Shaping a nanobody against a clostridial poly(A) polymerase

Our target is a protein from Clostridia annotated as a poly(A) polymerase, possibly just one domain of it. The site is a largely hydrophobic helical surface, bordered by short strands and a loop.

Here is the target: MKLKKDANLPDFLRTVAQCKDDVYFKTTQGDVLNLKSELSKYIFLAAAASPMDSFLPLGYIECTGKEDEELLNEYICQM

And here is the starting nanobody, 123 residues long: QVQLVESGGGLVQAGGSLRLSCAASGSISNIIFMGWYRQAPGKERELVAAIISTGYIHYADSVKGRFTISRDNAKNTVYLQMNSLKPEDTAVYYCNFVTFRRRSGRFTFDYYWGKGTPVTVSS

Computed backbone of the complex, before any changes:
């Protein structure tokens, strides 16, 4: 699931905190951040704000639960 | 070779104050996160306070209004001012820095931890 380029990231992470299962931000290069972890969510926010403006486009959101996917749907790019 | 060195821990009576410092002993760049964790015997390590590169600050509910995190970016140093200390603040305090950089089209996070500084608050 691709995060929208203009997603409100603090709001997204607040919604992730309401998910039942873990929610990951992953890159095709093997990076993994569990966005339910306090450390990882702050790292995610800081990396997304970095002058290296390509962090978010190189990754994707991975959910394990269908209910969680529906909860996050407003932040995800649709077909 | 980068090492984080904590200082300022020790024994203090309840109601007292301590100021923790954590500095890198080598060259470090691209720090996006500076944080303080603590771990009491038999308990899980918990995030106490953090400051990120955007200036956002987080405190654990148990320390809000008593603890203040600050940083000196020129010295790559983070501080934790601990006021109105309670016996339940007794723990080993660890600092953590995270760096973020892009190399050869890949993102790299490096995690640095201090060895910890013990804090004991007696009643």
């Amino acid at each position: 699931m691709k995060l929208k380029k203009d997603a409100n990231l603090p709001d997204f992470l607040r919604t992730v905190a309401q998910c039942k299962d873990d929610v990951y931000f992953k890159t095709t290069q093997g990076d993994v951040l569990n966005l339910k972890s306090e450390l990882s969510k702050y790292i995610f926010l800081a990396a997304a704000a970095s002058p290296m403006d390509s962090f978010l486009p190189l990754g994707y959101i991975e959910c394990t639960g269908k209910e969680d996917e529906e909860l996050l749907n407003e932040y995800i790019c649709q077909m | 070779q980068v090492q984080l060195v904590e200082s300022g821990g020790g024994l203090v009576q309840a109601g007292g104050s301590l100021r923790l410092s954590c500095a890198a002993s080598g060259s470090i760049s691209n720090i996006i996160f500076m944080g303080w964790y603590r771990q009491a015997p038999g308990k899980e390590r918990e995030l106490v306070a953090a400051i990120i590169s955007t200036g956002y600050i987080h405190y654990a509910d148990s320390v809000k209004g008593r603890f203040t995190i600050s940083r000196d970016n020129a010295k790559n140093t983070v501080y934790l001012q601990m006021n109105s200390l309670k016996p339940e603040d007794t723990a080993v305090y660890y600092c953590n820095f995270v760096t973020f950089r892009r190399r050869s089209g890949r993102f790299t996070f490096d995690y640095y931890w201090g060895k910890g500084t013990p804090v004991t608050v007696s009643s």

Numbering runs sequentially along each chain, with no antibody scheme. All the structures and binding outcomes you will meet are computed; none is measured.

At the outset, the binder's CDR1 and CDR2 lie against the target's helix around Tyr42 and Ala46, while CDR3 stretches from the target's Ile43 to Phe55 and Gln29. We compare each variant with the best design so far, the reference.

Variant 1. With R106Y/F109I, computed binding goes down. In the reference, CDR3's Arg106 rests against the target's Gln29, and Phe109 covers the target's Ile43, Ala47 and Phe55. Isoleucine may fill that patch less well, but the variant cannot be placed reliably, and either change could be responsible.

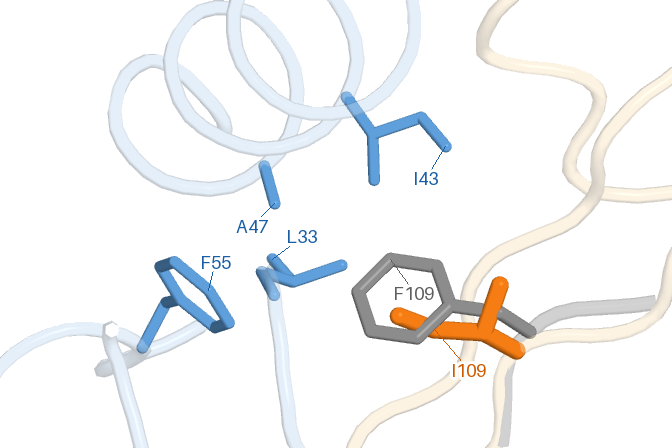
F109I, with the old side chain in gray, the new one in orange, and the target's Leu33, Ile43, Ala47 and Phe55 in blue. Throughout, dashed lines are the polar contacts of just the one model drawn; the discussion ignores those that don't recur across predictions.

Variant 2. R106D/F109R is predicted to diminish binding. Again we have no dependable structure. Position 106 reverses its charge, and position 109 presumably offers a charged group to a greasy patch, where shedding water would be costly.

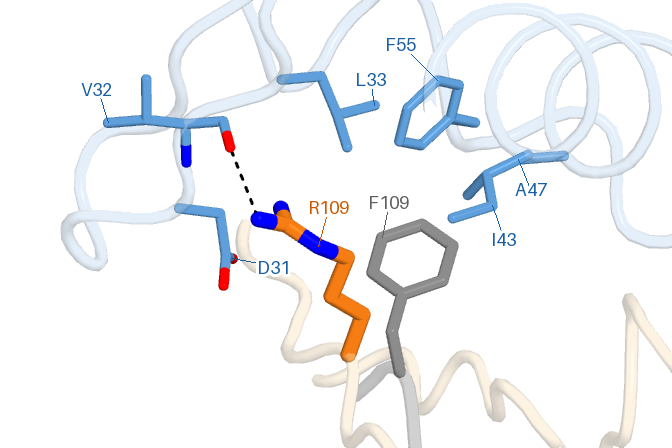
F109R beside the target's Asp31, Leu33, Ile43, Ala47 and Phe55.

Variant 3. S53F/R106T/Y111L is expected to be a weaker binder. CDR2's Ser53 only grazes the target's Ala46, so a ring there might crowd the helix. Leucine at 111 replaces a tyrosine lying on the target's Leu39 and Ile43. With the binding geometry uncertain, we cannot separate these effects from the loss of Arg106.

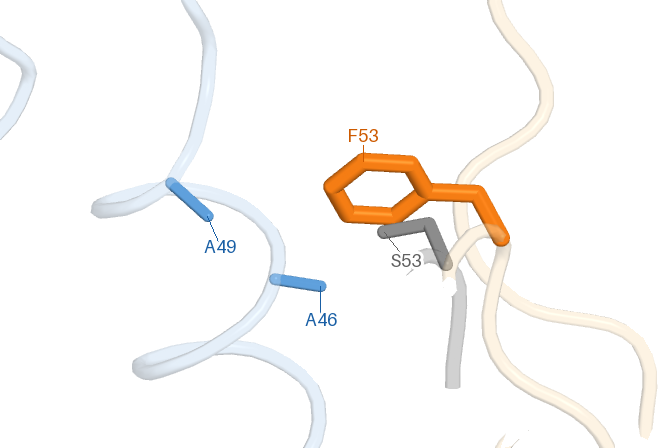
S53F near the target's Ala46 and Ala49.

Variant 4. R106K/F107Y is predicted to be tolerated, with binding about the same. Lysine keeps the positive charge and the contact with the target's Gln29. Tyrosine at 107 still meets the target's Leu58, but trades the target's Ser54 and Phe55 for a backbone hydrogen bond to Gln29. Gains and losses may cancel, and we keep the starting design.

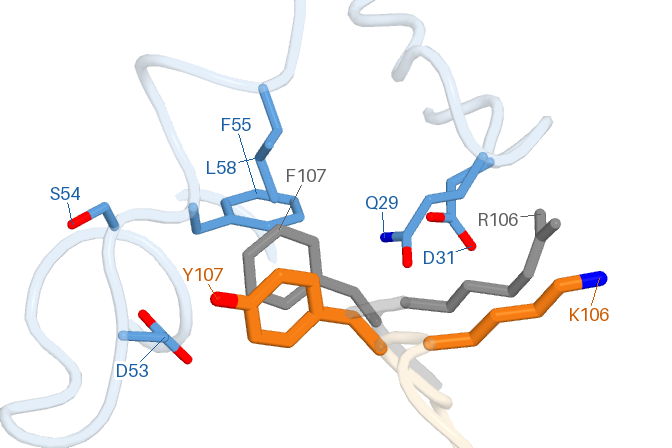
F107Y and R106K with the target's Gln29, Asp31, Ser54, Phe55 and Leu58.

Variant 5. On making R102A, predicted affinity rises. This CDR3 arginine gives up a hydrogen bond to the target's Ser54, and alanine merely brushes Ser54 and Leu58. But look elsewhere in the binder: Arg106 gains a salt bridge to the target's Asp31, Phe107 reaches the target's Phe25, and framework Leu47 meets the target's Glu38, although Phe100 leaves the target's Ser50. Removing a long side chain may let the loop settle more favorably. This becomes the reference.

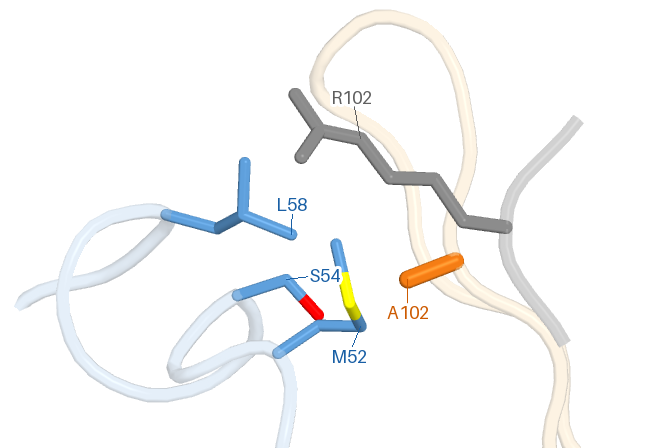
R102A beside the target's Met52, Ser54 and Leu58.

Variant 6. M34Q/F107R/T108V is expected to be a much stronger binder. Phe107 of the reference sits among the target's Phe25, Thr27, Asp31, Phe55 and Leu58; arginine instead lies along the target's Gly30 and Asp31, where its positive charge may suit the aspartate. Position 108, previously without a lasting contact, makes a backbone hydrogen bond to that same Asp31. Valine favors an extended backbone, which could help it pair with the target's strand.

CDR1's position 34 stays off the target with either side chain. Other contacts shift too: framework Tyr37 reaches the target's Leu39, and the binder's Ile32 moves from the target's Ile43 to Ala47. No single change can claim the credit, and we carry all three forward.

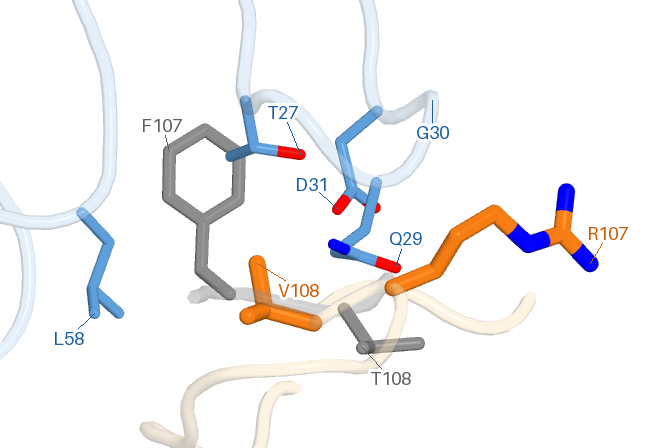
F107R and T108V near the target's Gln29, Gly30 and Asp31, with the old binder overlaid on the new pose.

Variant 7. For H58F/V98W, computed binding goes down sharply. CDR2's His58 both touches and hydrogen-bonds to the target's Tyr42; phenylalanine does neither. In CDR3, tryptophan keeps valine's contact with the target's Ile43 and adds the target's Leu33, but the binder's Ile32 and Phe33 lose helix contacts. The big ring may be nudging CDR1 away.

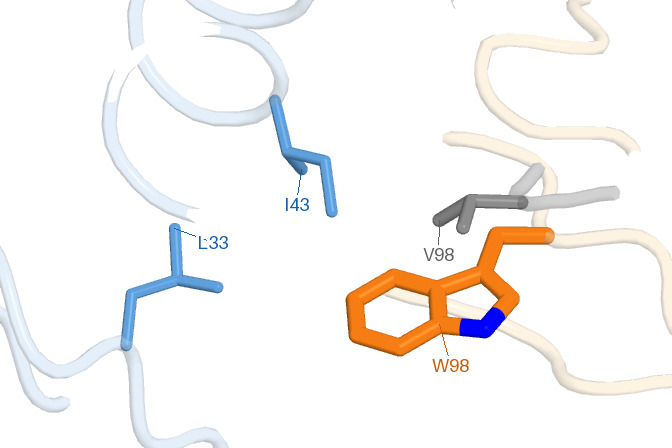
V98W with the target's Leu33 and Ile43.

Variant 8. Y56L/G105V is predicted to be advantageous. Leucine in CDR2 keeps tyrosine's contact with the target's Tyr42, and the binder's Ile52 now joins it there. Valine at 105, like glycine, only skims the target's Gln29, though the binder's Val108 now touches that residue. A snugger fit around Tyr42 or a stiffer CDR3 could explain the gain. Both changes enter the reference.

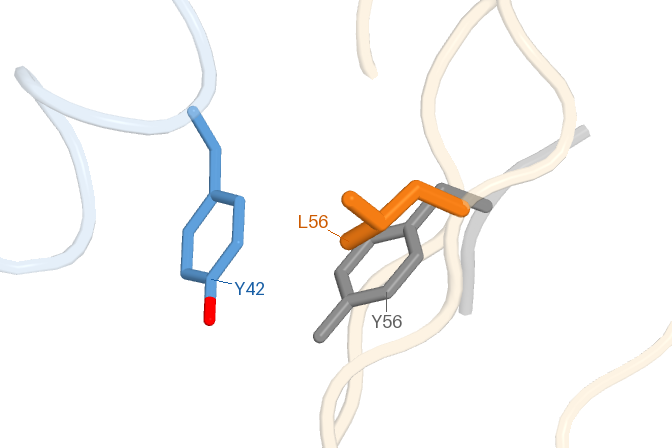
Y56L against the target's Tyr42.

Variant 9. I52H/A102R is predicted to be severely damaging, and no credible complex emerges. In the reference, the binder's Ile52 spans the target's Tyr42 and Ala46, a spot that may not suit a polar ring. Arginine at 102 also undoes the earlier beneficial change beside the target's Ser54.

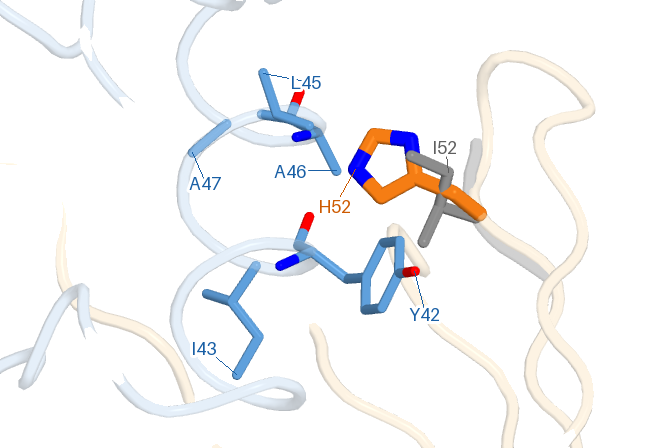
I52H near the target's Tyr42, Ile43 and Ala46, with the variant overlaid on the earlier design's pose.

Variant 10. With L56Y/N96D/R107I, predicted affinity falls steeply. The reference's Arg107 hydrogen-bonds to the backbone of the target's Gly30, which an isoleucine side chain cannot do. Aspartate at 96 brings a charge near the target's Leu39, and tyrosine returns at 56. These are only suspects, since the variant's placement is unresolved.

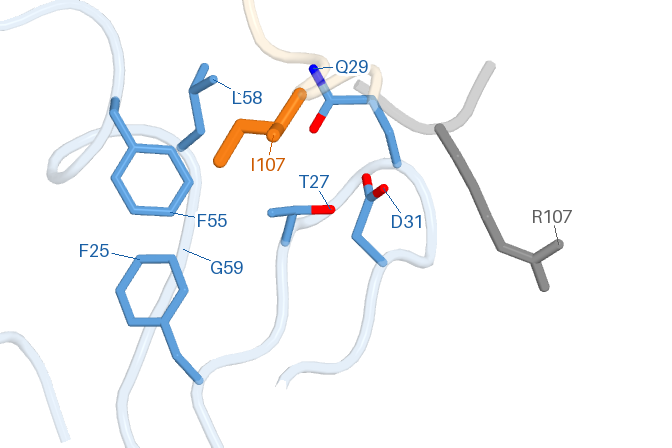
R107I near the target's Thr27, Gln29 and Asp31, with the variant overlaid on the earlier design's pose.

Variant 11. I52T/V98Y is expected to be a far weaker binder. Both positions keep their partners: the target's Tyr42 and Ala46 for threonine, Ile43 for tyrosine. Yet the binder's Ala102, Arg107 and Tyr111 each lose a contact. Perhaps a ring at 98 displaces CDR3, or threonine offers too little nonpolar surface; the local contacts do not settle it.

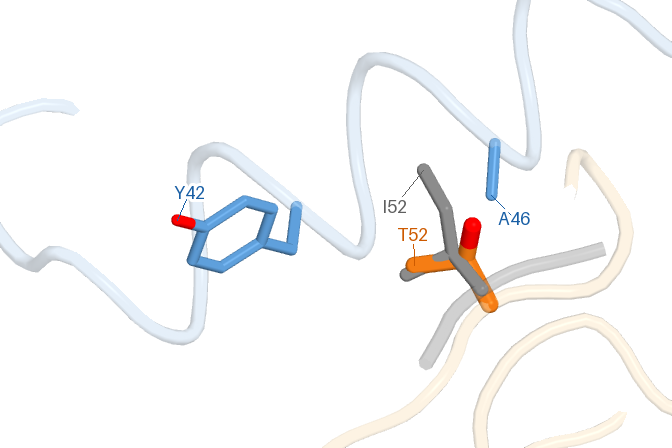
I52T with the target's Tyr42 and Ala46.

Variant 12. H58L alone is predicted to diminish binding. Leucine still touches the target's Tyr42 but cannot hydrogen-bond to it, and the binder's Ile52 slips off that ring. A new backbone hydrogen bond from the binder's Ser104 to the target's Gln29 evidently does not compensate. Together with variant 7, this suggests that histidine's polar ring matters here.

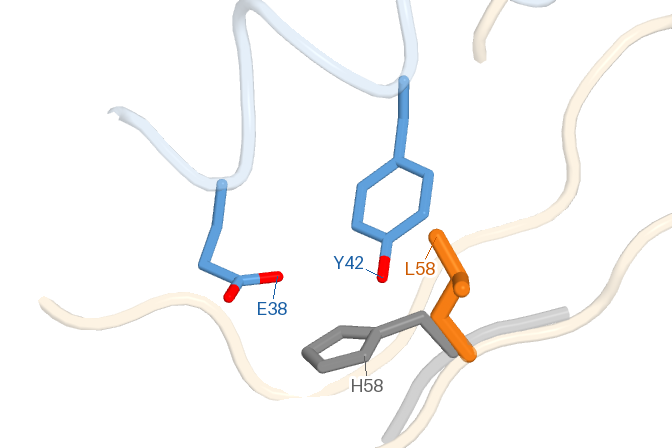
H58L beside the target's Glu38 and Tyr42.

Variant 13. Computed binding goes down a long way with I32Y/F109H, and the model finds no convincing arrangement. The binder's Ile32 fits against the target's Ala46 and Ala47, where tyrosine may be too large. Phe109 now contacts the target's Leu33, Ile43, Ala47 and Phe55, with a backbone hydrogen bond to Asp31. Histidine keeps a ring, but probably too polar a one.

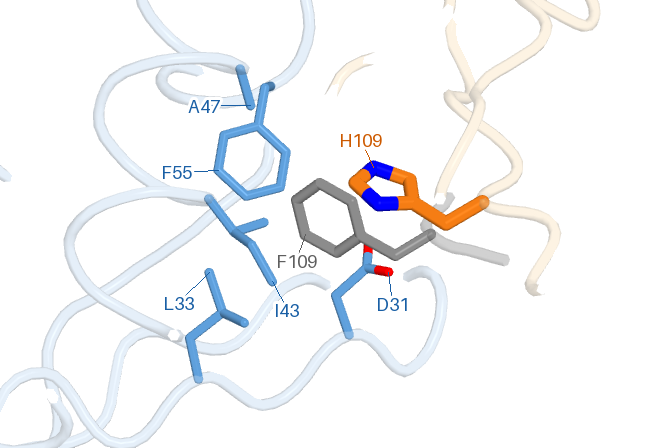
F109H among the target's Asp31, Leu33, Ile43, Ala47 and Phe55.

Variant 14. I52Y/F100D is predicted to be highly damaging. CDR3's Phe100 covers the target's Ala47, Ser50, Phe55 and Leu58, so aspartate would put a small charged group on a mostly nonpolar surface. Tyrosine at 52 may also crowd the helix. We lack a trustworthy structure to check either idea.

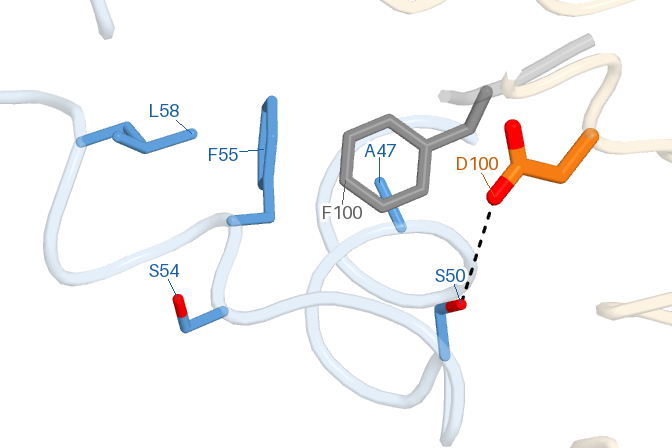
F100D with the target's Ala47, Ser50, Phe55 and Leu58.

Variant 15. Under F33L/Y111P, predicted affinity falls dramatically. In CDR1, leucine retains phenylalanine's contacts with the target's Leu39 and Ile43 but loses Tyr42. Proline at 111 gives up the target's Ile43 and may distort CDR3, whose Ala102 leaves the target's Ser54. Both changes strip an aromatic ring from the helix.

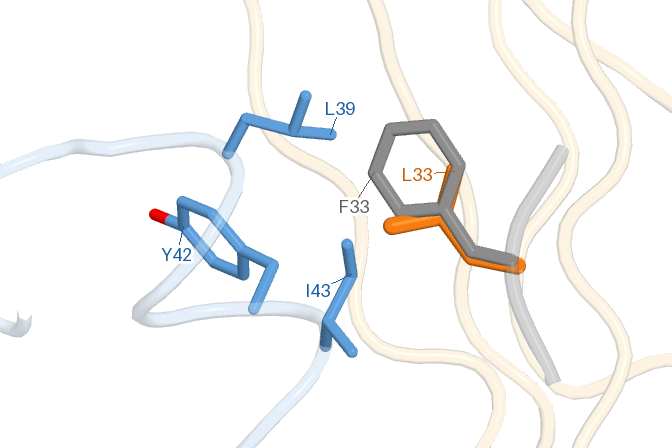
F33L beside the target's Leu39, Tyr42 and Ile43.

Variant 16. S53T/R107Q/F109K is expected to be a much weaker binder, with no reliable placement. Threonine adds a methyl near the target's Ala46, glutamine removes the positive charge beside the target's Asp31, and lysine brings one to the hydrophobic patch under Phe109. That last change looks the most disruptive, though it is not isolated.

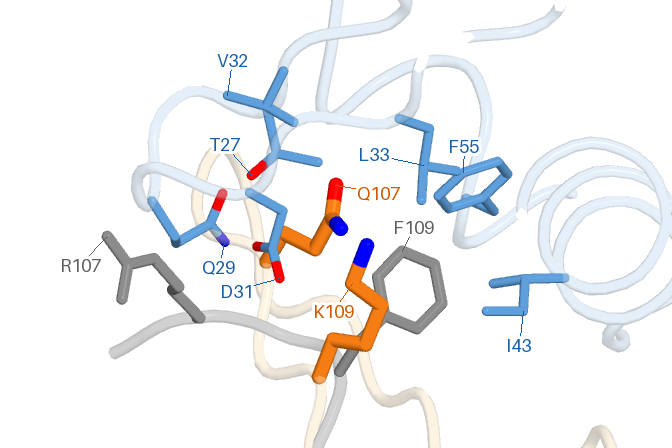
F109K and R107Q near the target's Asp31, Leu33, Ile43 and Phe55, with the variant overlaid on the earlier design's pose.

So the best design is variant 8, carrying M34Q/Y56L/R102A/G105V/F107R/T108V. It is expected to be a much stronger binder than the start, although its modelled interface is only moderately confident.

Here is its sequence: QVQLVESGGGLVQAGGSLRLSCAASGSISNIIFQGWYRQAPGKERELVAAIISTGLIHYADSVKGRFTISRDNAKNTVYLQMNSLKPEDTAVYYCNFVTFRARSVRRVFDYYWGKGTPVTVSS

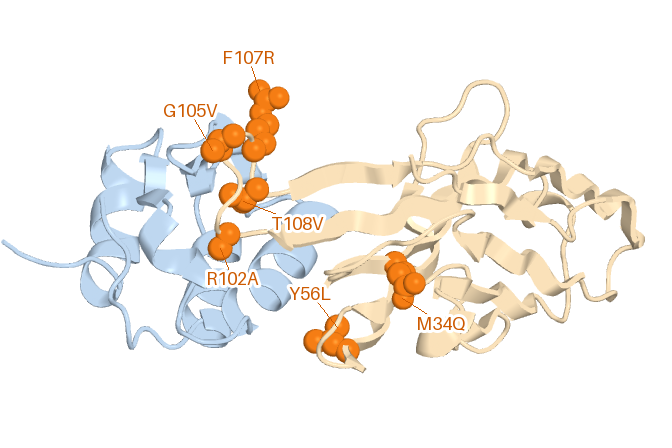
The final complex, with the target in pale blue, the binder in pale orange and the changed side chains as orange spheres.

What, then, does this target want? The predictions favor hydrophobic cover for its helices. The binder's Phe100 and Phe109 share the patch around the target's Ala47 and Phe55, while Phe33 and Tyr111 meet the target's Ile43. Compact aliphatic residues at binder positions 32, 52, 56 and 98 complete the layer.

At the edges, the predictions favor particular polar contacts: the binder's His58 bonding to the target's Tyr42, Arg107 beside the target's Gly30 and Asp31, and backbone bonds from positions 108 and 109 to that aspartate. At binder position 102, they prefer alanine to arginine.

They argue against charged or polar replacements for Phe100 and Phe109, large rings at 32, 52 and 98, and a nonpolar residue at 58. Only the lessons at 58 and 102 rest on single changes; the others are inferred from changes made together.